# Reshaping a minibinder against a flavodoxin-like domain

The binder covers a surface made largely of loops on its target, a flavodoxin-like domain-containing protein. The site runs from a pocket between loops, past a charged rim, across a helix and onto a mostly hydrophobic loop.

Target sequence: MSYAIVYSSKTGNTKILADTLHDCLPQADCCYFGSPNPAAMEADTLYVGFWTDKGQADESTSDFLKQLHGKNIFLFGTAGFGGSKEYFDKILKKTEHSLDKSNTVFGRYMCQGKMPMSVRQRYENMKKQPIHLPNLDAMIENFDKALSHPDADDLEQLKQAVR

Starting minibinder, 86 residues: MIEKFEFEFDGELLTIFIDPDGEYGIVRYEDITIEFEKEDDNYYLRVIDNETGSILLEYKIKNPSREEIKILLLQAFEFFILAREF

Modelled complex:
């Protein structure tokens, strides 16, 4: 009956998703809302959110997931590169490797998230070098597209996925 | 003699290896491999997912200098890592 929302967020993208869940789920049943902490393990159902680091959940989230046993888990996360469902599915699959088989993942959701301006600056600096990768214009376009994410449609899709 | 180039990214020291003839180069970082390889008369830069073995990116490079190989390996590393960190 009780649930916990546990999340790790680097630039606020994943916090936006976590806040959305907190607002749309029955608040009287929420026993924990915050960063990874053993207190969250009092709940049987956990909504666990991560930001993407090295193609999987960030280390703080991965370490928390390894401690879970016999839980019902909803995984959610953000990534700056948002080009395909296949990419998000790879991240989720890698992230699930932290869970032992006693746990059940009942749902998953990822969306694109805003990246810091320093990322755009690095791509622009690469373009100024004597030779550069041909895809940099596409990556700057991806950065610019990501600036509005997570957006309202992303949050609505998250609400649908938790059902 | 194998040439080694070091750089720092997010506090980690990373090494680029390039063979003496400039026909193969590599950067490994946990879940990806970035390699440069001469095949016949062509040179290829690839980013490979270590878990699946899938080629995520492949670019054909025309007769690069050793300095150009180093620049491209570093750019592929920075581009791919940055795109995946947020």
């Amino acid at each position: 009956m009780s649930y916990a929302i546990v999340y790790s967020s680097k630039t606020g993208n994943t916090k936006i998703l976590a806040d959305t869940l907190h607002d749309c789920l029955p608040q009287a049943d929420c026993c924990y809302f915050g960063s990874p902490n053993p207190a969250a393990m009092e709940a049987d159902t956990l909504y666990v959110g991560f930001w993407t680091d090295k193609g999987q959940a960030d280390e703080s989230t991965s370490d928390f997931l390894k401690q879970l046993h016999g839980k019902n888990i909803f995984l959610f996360g953000t990534a700056g590169f948002g080009g395909s469902k296949e990419y998000f599915d790879k991240i989720l699959k890698k992230t699930e490797h932290s869970l032992d088989k006693s746990n059940t993942v009942f749902g998953r959701y990822m969306c694109q998230g805003k990246m810091p301006m320093s990322v755009r600056q690095r791509y622009e600096n690469m373009k100024k070098q004597p030779i550069h990768l041909p895809n940099l214009d596409a990556m700057i376009e991806n950065f610019d597209k990501a600036l509005s994410h997570p957006d309202a449609d992303d949050l609505e899709q998250l609400k649908q996925a938790v059902r | 003699m194998i040439e080694k180039f070091e750089f720092e990214f997010d506090g980690e020291l990373l090494t680029i290896f390039i063979d003496p003839d400039g026909e193969y180069g590599i950067v490994r970082y946990e879940d990806i491999t970035i390699e440069f390889e001469k095949e016949d008369d062509n040179y290829y830069l690839r980013v490979i997912d270590n878990e699946t073995g899938s080629i995520l990116l492949e670019y054909k490079i025309k007769n690069p200098s050793r300095e150009e190989i180093k620049i491209l390996l570093l750019q592929a590393f920075e581009f791919f890592i940055l795109a995946r960190e947020f």

The binder's helix lies against target helix residues V119, R122, Y123 and M126 and the target loop from Q129 to N135, called the outer loop here. The binder's terminal F86 sits in the pocket lined by target K10, T11, M115, P116 and V119, while several acidic binder residues pair with target K54 and K94 on the rim.

Structures and outcomes alike come from computation, not from experimental measurement. Each design modifies the reference, the best design so far, and is compared with it.

## The pocket and the outer loop

Design 1 combines L45Q, E51Q, L56H and F86K, and scores far below the starting reference. No reliable binding pose emerges, so only the old contacts offer clues. Strand residues L45 and L56 only graze the target, while loop residue E51 pairs with target K94 and F86 fills the pocket. Trading that aromatic ring for a charge is a plausible cause, though it is not tested alone.

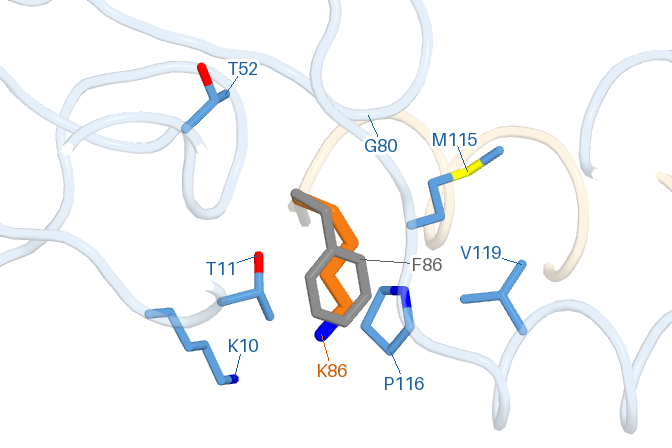
F86K beside target K10, T11, M115, P116 and V119, with the old side chain gray, the new one orange and target residues blue. Here and below, any dashes link polar atoms that lie close in one sampled model; the text counts only contacts that most of the models share.

Design 2 makes the single change I61Y, which is predicted to improve binding. The isoleucine, on the binder's sixth strand, has no lasting contact with the target. Tyrosine rests against target I131 and hydrogen bonds to the backbone of H132, suggesting that its longer reach and polar tip suit the outer loop. Binder L82 also gains contact with target Y123. I61Y enters the reference.

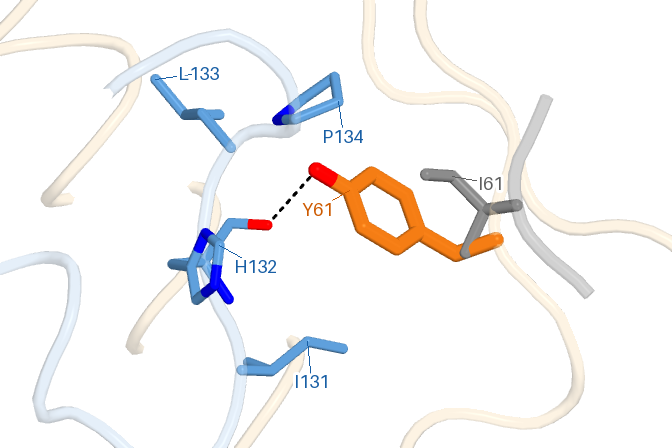
I61Y with target I131, H132, L133 and P134.

## The binder helix and the charged rim

Design 3, with E68K and R84E, scores below the reference. Both changes reverse a charge on the binder helix. Position 68 touches target I131 either way. R84 hydrogen bonds to the backbone of target K54, whereas E84 pairs with target K10 and touches W51 but lies near the acidic D53. The pose shifts and binder Y61 loses its outer loop contacts, which may outweigh the new salt bridge.

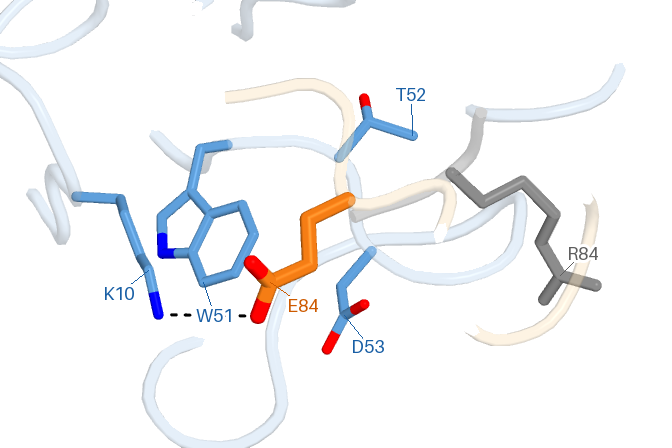
R84E near target K10, W51, T52 and D53, with the old binder laid onto the new pose.

Design 4 carries E30P, E68D, Q75N and F79Y, and is expected to be a weaker binder. Q75, in the middle of the helix, hydrogen bonds to the backbone of target M126, I131 and L133. Asparagine, one carbon shorter, keeps a bond to target Q129 but loses those backbone bonds, and P30 gives up a salt bridge to target K54. These losses may outweigh the new hydrogen bond from Y79 to target N135.

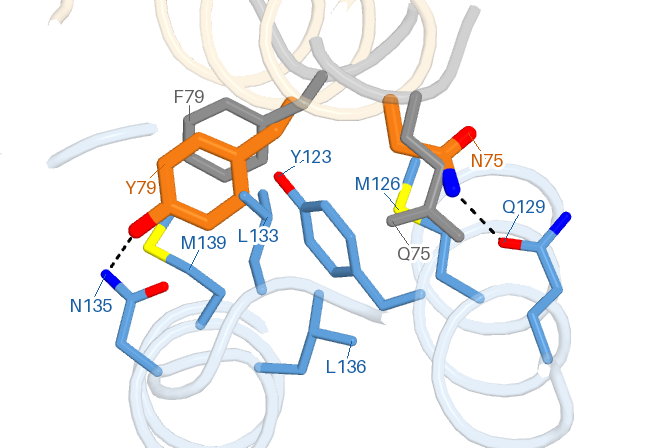
F79Y and Q75N with target Y123, M126, Q129, L133, N135 and M139.

In design 5, L45M, Y59F, I71V and Q75N are predicted to impair binding severely. N75 again misses the target backbone, and the smaller V71 only brushes the loop where isoleucine lies against target Q129, P130 and I131. Binder E78 also loses its salt bridge to target R122. Broader outer loop contact from F59 apparently cannot make up for a loosened helix.

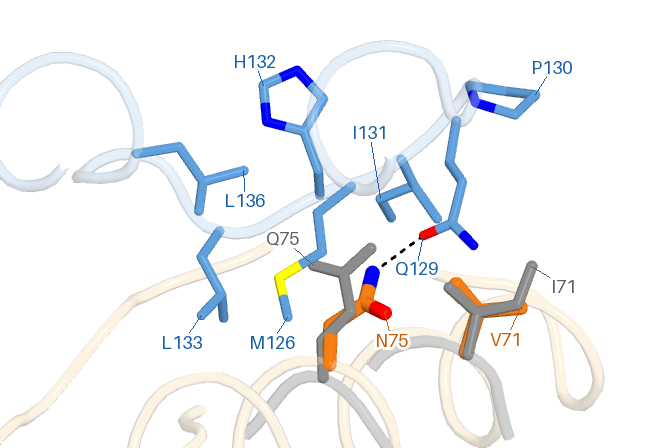
Q75N and I71V beside target M126 and the loop from Q129 to L133.

Design 6 brings together I71L, L72T, E78N and F86W, and scores far below the reference. The binder cannot be placed with confidence. In the reference, I71 and L72 hold the outer loop, E78 pairs with target R122 and F86 occupies the pocket. With all these sites altered at once, no single change can be blamed.

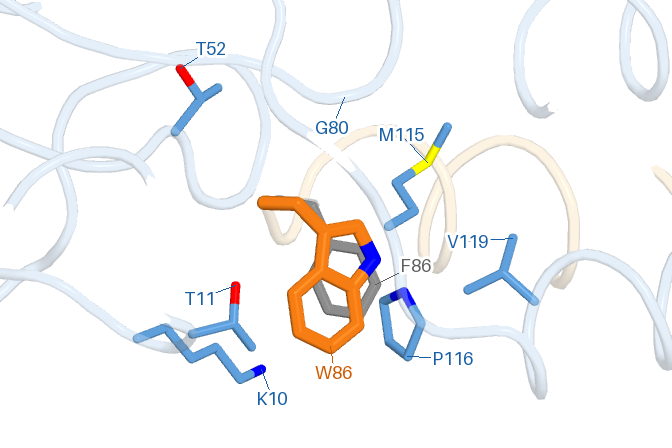
F86W with target K10, T11, M115, P116 and V119.

For design 7, the set E30Y, Y59W, F79P and L82F is predicted to be strongly deleterious. All the new side chains touch the target, but Y30 cannot form the salt bridge to target K54, I71 loses target Q129 and P130, and Q75 loses its bond to the backbone of target M126. Proline lacks the amide hydrogen a helix relies on, so P79 may disturb these neighbours.

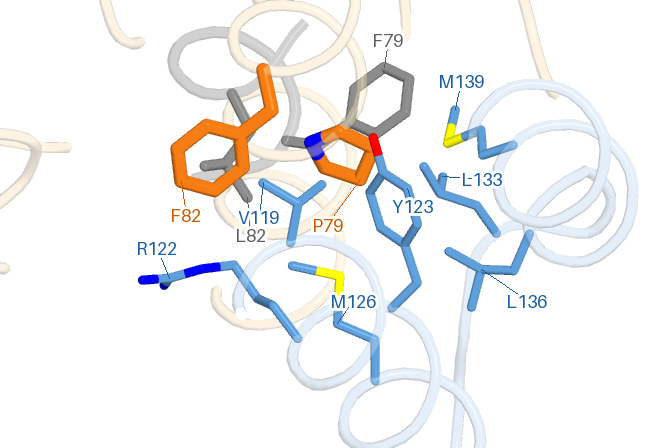
F79P and L82F facing target V119, R122, Y123, M126 and M139.

Design 8 has A83Q alone and is predicted to be neutral. Near the end of the helix, alanine bonds through its backbone to target Y87, while glutamine instead lies against target F81. Binder F79 trades contact with target Y123 for N135. The exchanges seem to cancel, and the reference keeps A83.

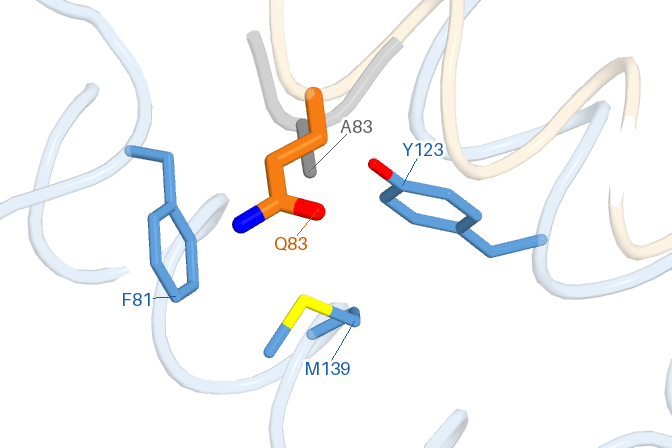
A83Q with target F81, Y123 and M139.

Design 9 pairs E30F with Q75L and scores below the reference. Leucine still touches target M126, Q129 and L133, but its side chain cannot make glutamine's hydrogen bonds. F30 loses target K54, and the salt bridge from E78 to target R122 disappears. Lost polar contacts probably explain the drop, though the two changes cannot be separated.

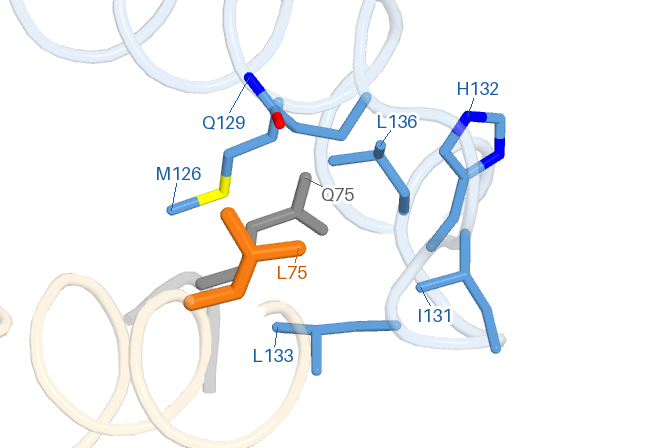
Q75L among target M126, Q129, I131, H132 and L133.

## The two ends of the interface

Design 10, with I34V, Y59F and F86W, scores about level with the reference and is not kept. Position 34 makes no steady contact, and F59 extends from target P134 to L133 and N135. W86 retains the pocket contacts, while its backbone gains bonds to target N13 and T78 and loses the bond to G80. The pocket thus appears to accept a larger ring, making F86W an unlikely sole cause of the result in design 6.

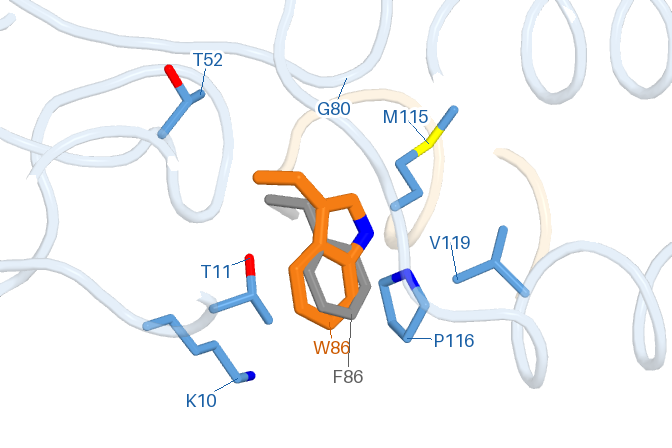
F86W among target K10, T11, T52, G80, M115, P116 and V119.

Design 11 changes only L72K and is expected to be a much weaker binder. Leucine lies against target I131 and H132; with lysine, no dependable pose is found. The likely reason is the cost of placing a charge in a nonpolar contact between the binder helix and the outer loop.

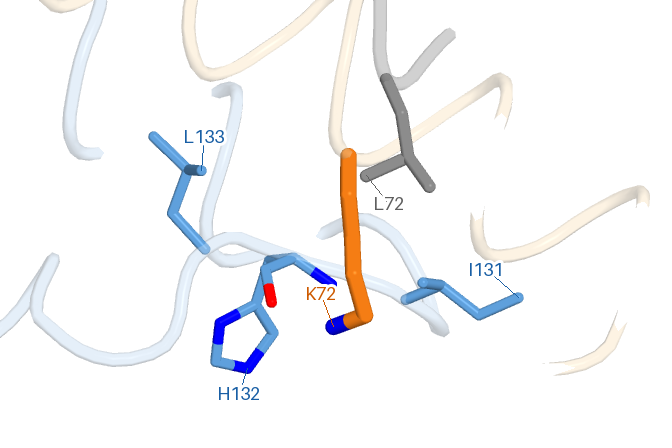
L72K beside target I131, H132 and L133.

Design 12 combines Y59H and F86W, and scores above the reference. H59 touches target P134 as tyrosine does, and W86 repeats its contacts from design 10. Elsewhere, binder D31 pairs with target K94 and binder L57 meets target P134, although binder E30 and L82 lose contacts. Since tryptophan also appears in a neutral design, the gain may depend on H59 or on the combination. Both changes are carried forward.

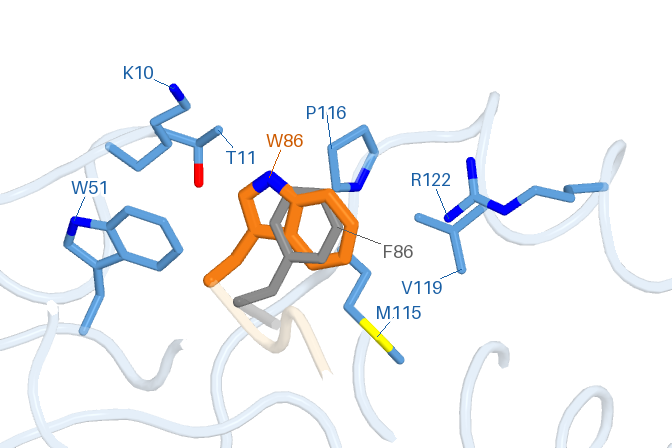
F86W with target K10, T11, W51, M115, P116, V119 and R122.

## The acidic edge

In design 13, E30M, E51M and E68S are predicted to impair binding. The glutamates at binder loop positions 30 and 51 only skim the target in this reference, and S68 keeps contact with target I131. Binder I71 loses target P130, but the contacts explain little. Removing three negative charges might weaken longer-range attraction to the target's lysines.

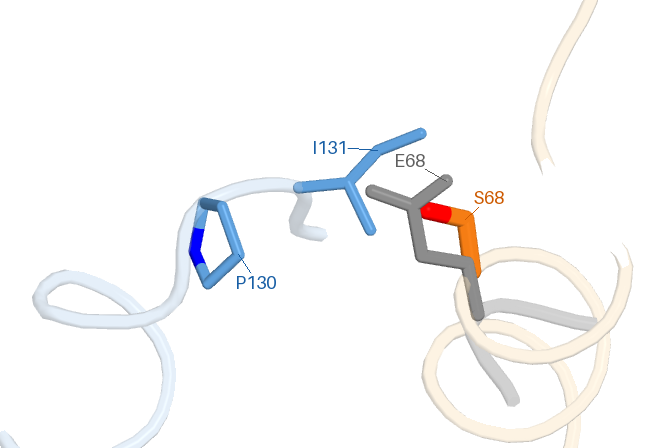
E68S next to target P130 and I131.

## The helix face and the tail

Design 14 carries L57E, E68D, F79A and E85Q, and is expected to be a stronger binder. E57, on the sixth strand, hydrogen bonds to target N135, and D68 stays against target I131. A79 gives up much of phenylalanine's packing but still touches target M126 and M139. In the tail, Q85 loses several of glutamate's contacts and gains a hydrogen bond to target D53, a better partner for an amide than for another acid. Binder I71 also loses its loop contacts, so the gain may reflect better polar matching more than packing. All four changes join the reference.

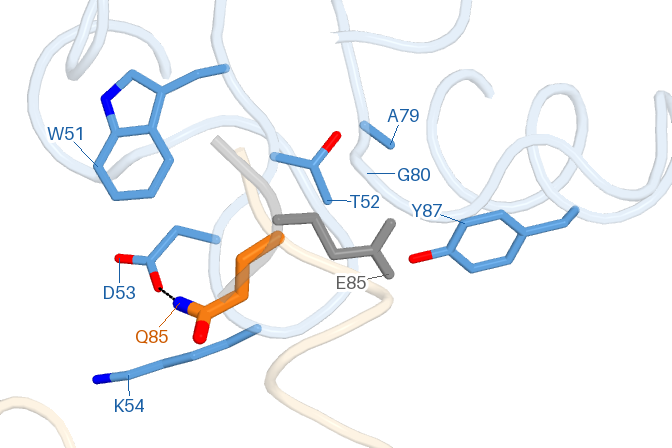
E85Q with target T52, D53, K54, A79, G80 and Y87.

Design 15 adds L14I, L74Q and A83Q, together predicted to be beneficial. I14 has no steady target contact, and Q74 only brushes target R122. Q83 keeps alanine's backbone bond to target F81 and now nestles against F81, M139 and N142, while binder F9 gains target K54. A83Q is neutral in design 8, where F79 is present, so the smaller A79 may leave it room, though the other two changes could contribute. All three are kept.

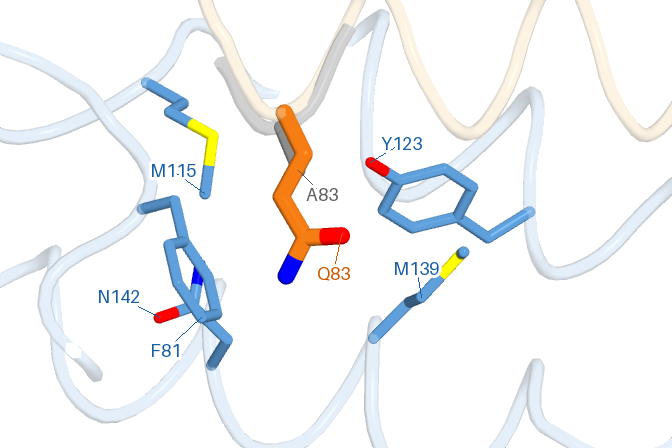
A83Q among target F81, M115, Y123, M139 and N142.

Design 16, with P20E, I71N and L82Y, scores below the reference. Loop position 20 has no steady contact either way. Y82 keeps leucine's contacts with target V119 and R122 and adds a hydrogen bond to R122, but N71 loses target I131. A polar residue in place of that hydrophobic contact is a plausible cause.

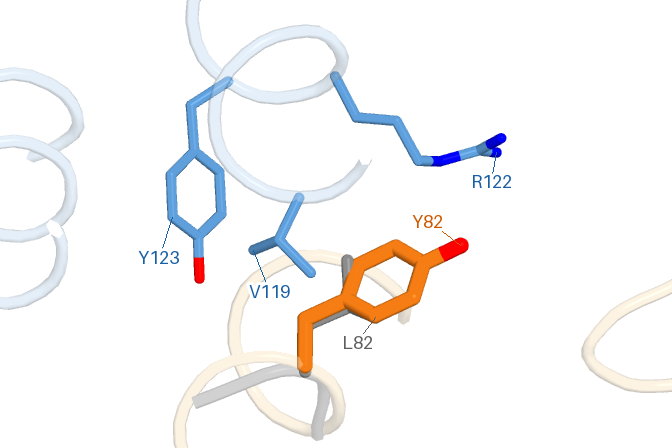
L82Y beside target V119, R122 and Y123.

## The whole interface

The best design overall is design 15, which carries L14I, L57E, Y59H, I61Y, E68D, L74Q, F79A, A83Q, E85Q and F86W. It scores far above the start, and its interface is predicted with confidence.

Final sequence: MIEKFEFEFDGELITIFIDPDGEYGIVRYEDITIEFEKEDDNYYLRVIDNETGSILEEHKYKNPSREDIKILLQQAFEAFILQRQW

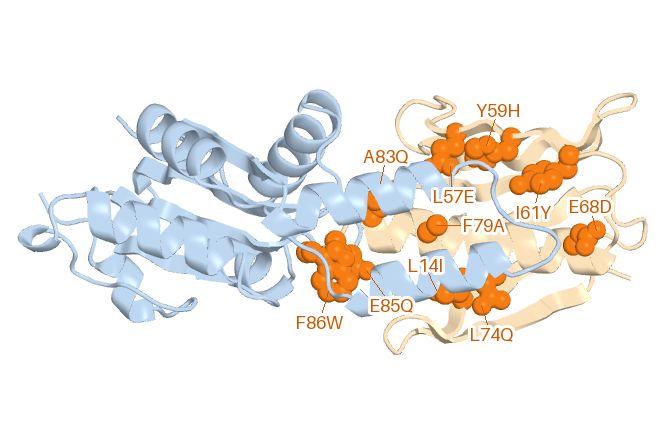
The final complex, with the target pale blue, the binder pale orange and side chains that differ from the start as orange spheres.

The predictions favor a binder that holds both ends of this site. At the pocket, they favor an aromatic residue at binder position 86, either phenylalanine or tryptophan. At the outer loop, they favor tyrosine at 61 and leucine at 72, each supported by a single change. Combined changes also point to isoleucine at 71 and to glutamine at 75, which is long and polar enough to bond to the target backbone.

Between the ends, the favored arrangement has binder E78 paired with target R122, L82 against target V119, a small residue at 79 beside glutamine at 83, and a neutral amide at 85 near target D53. Acidic binder residues face target K54, K90 and K94, while binder E57 and H59 meet target N135.

The predictions disfavor lysine at binder position 72 most clearly. With less certainty, because the changes come in groups, they also disfavor lysine at 86, glutamate at 84, proline within the helix, a shorter or nonpolar residue at 75, and stripping acids from the binder's edge.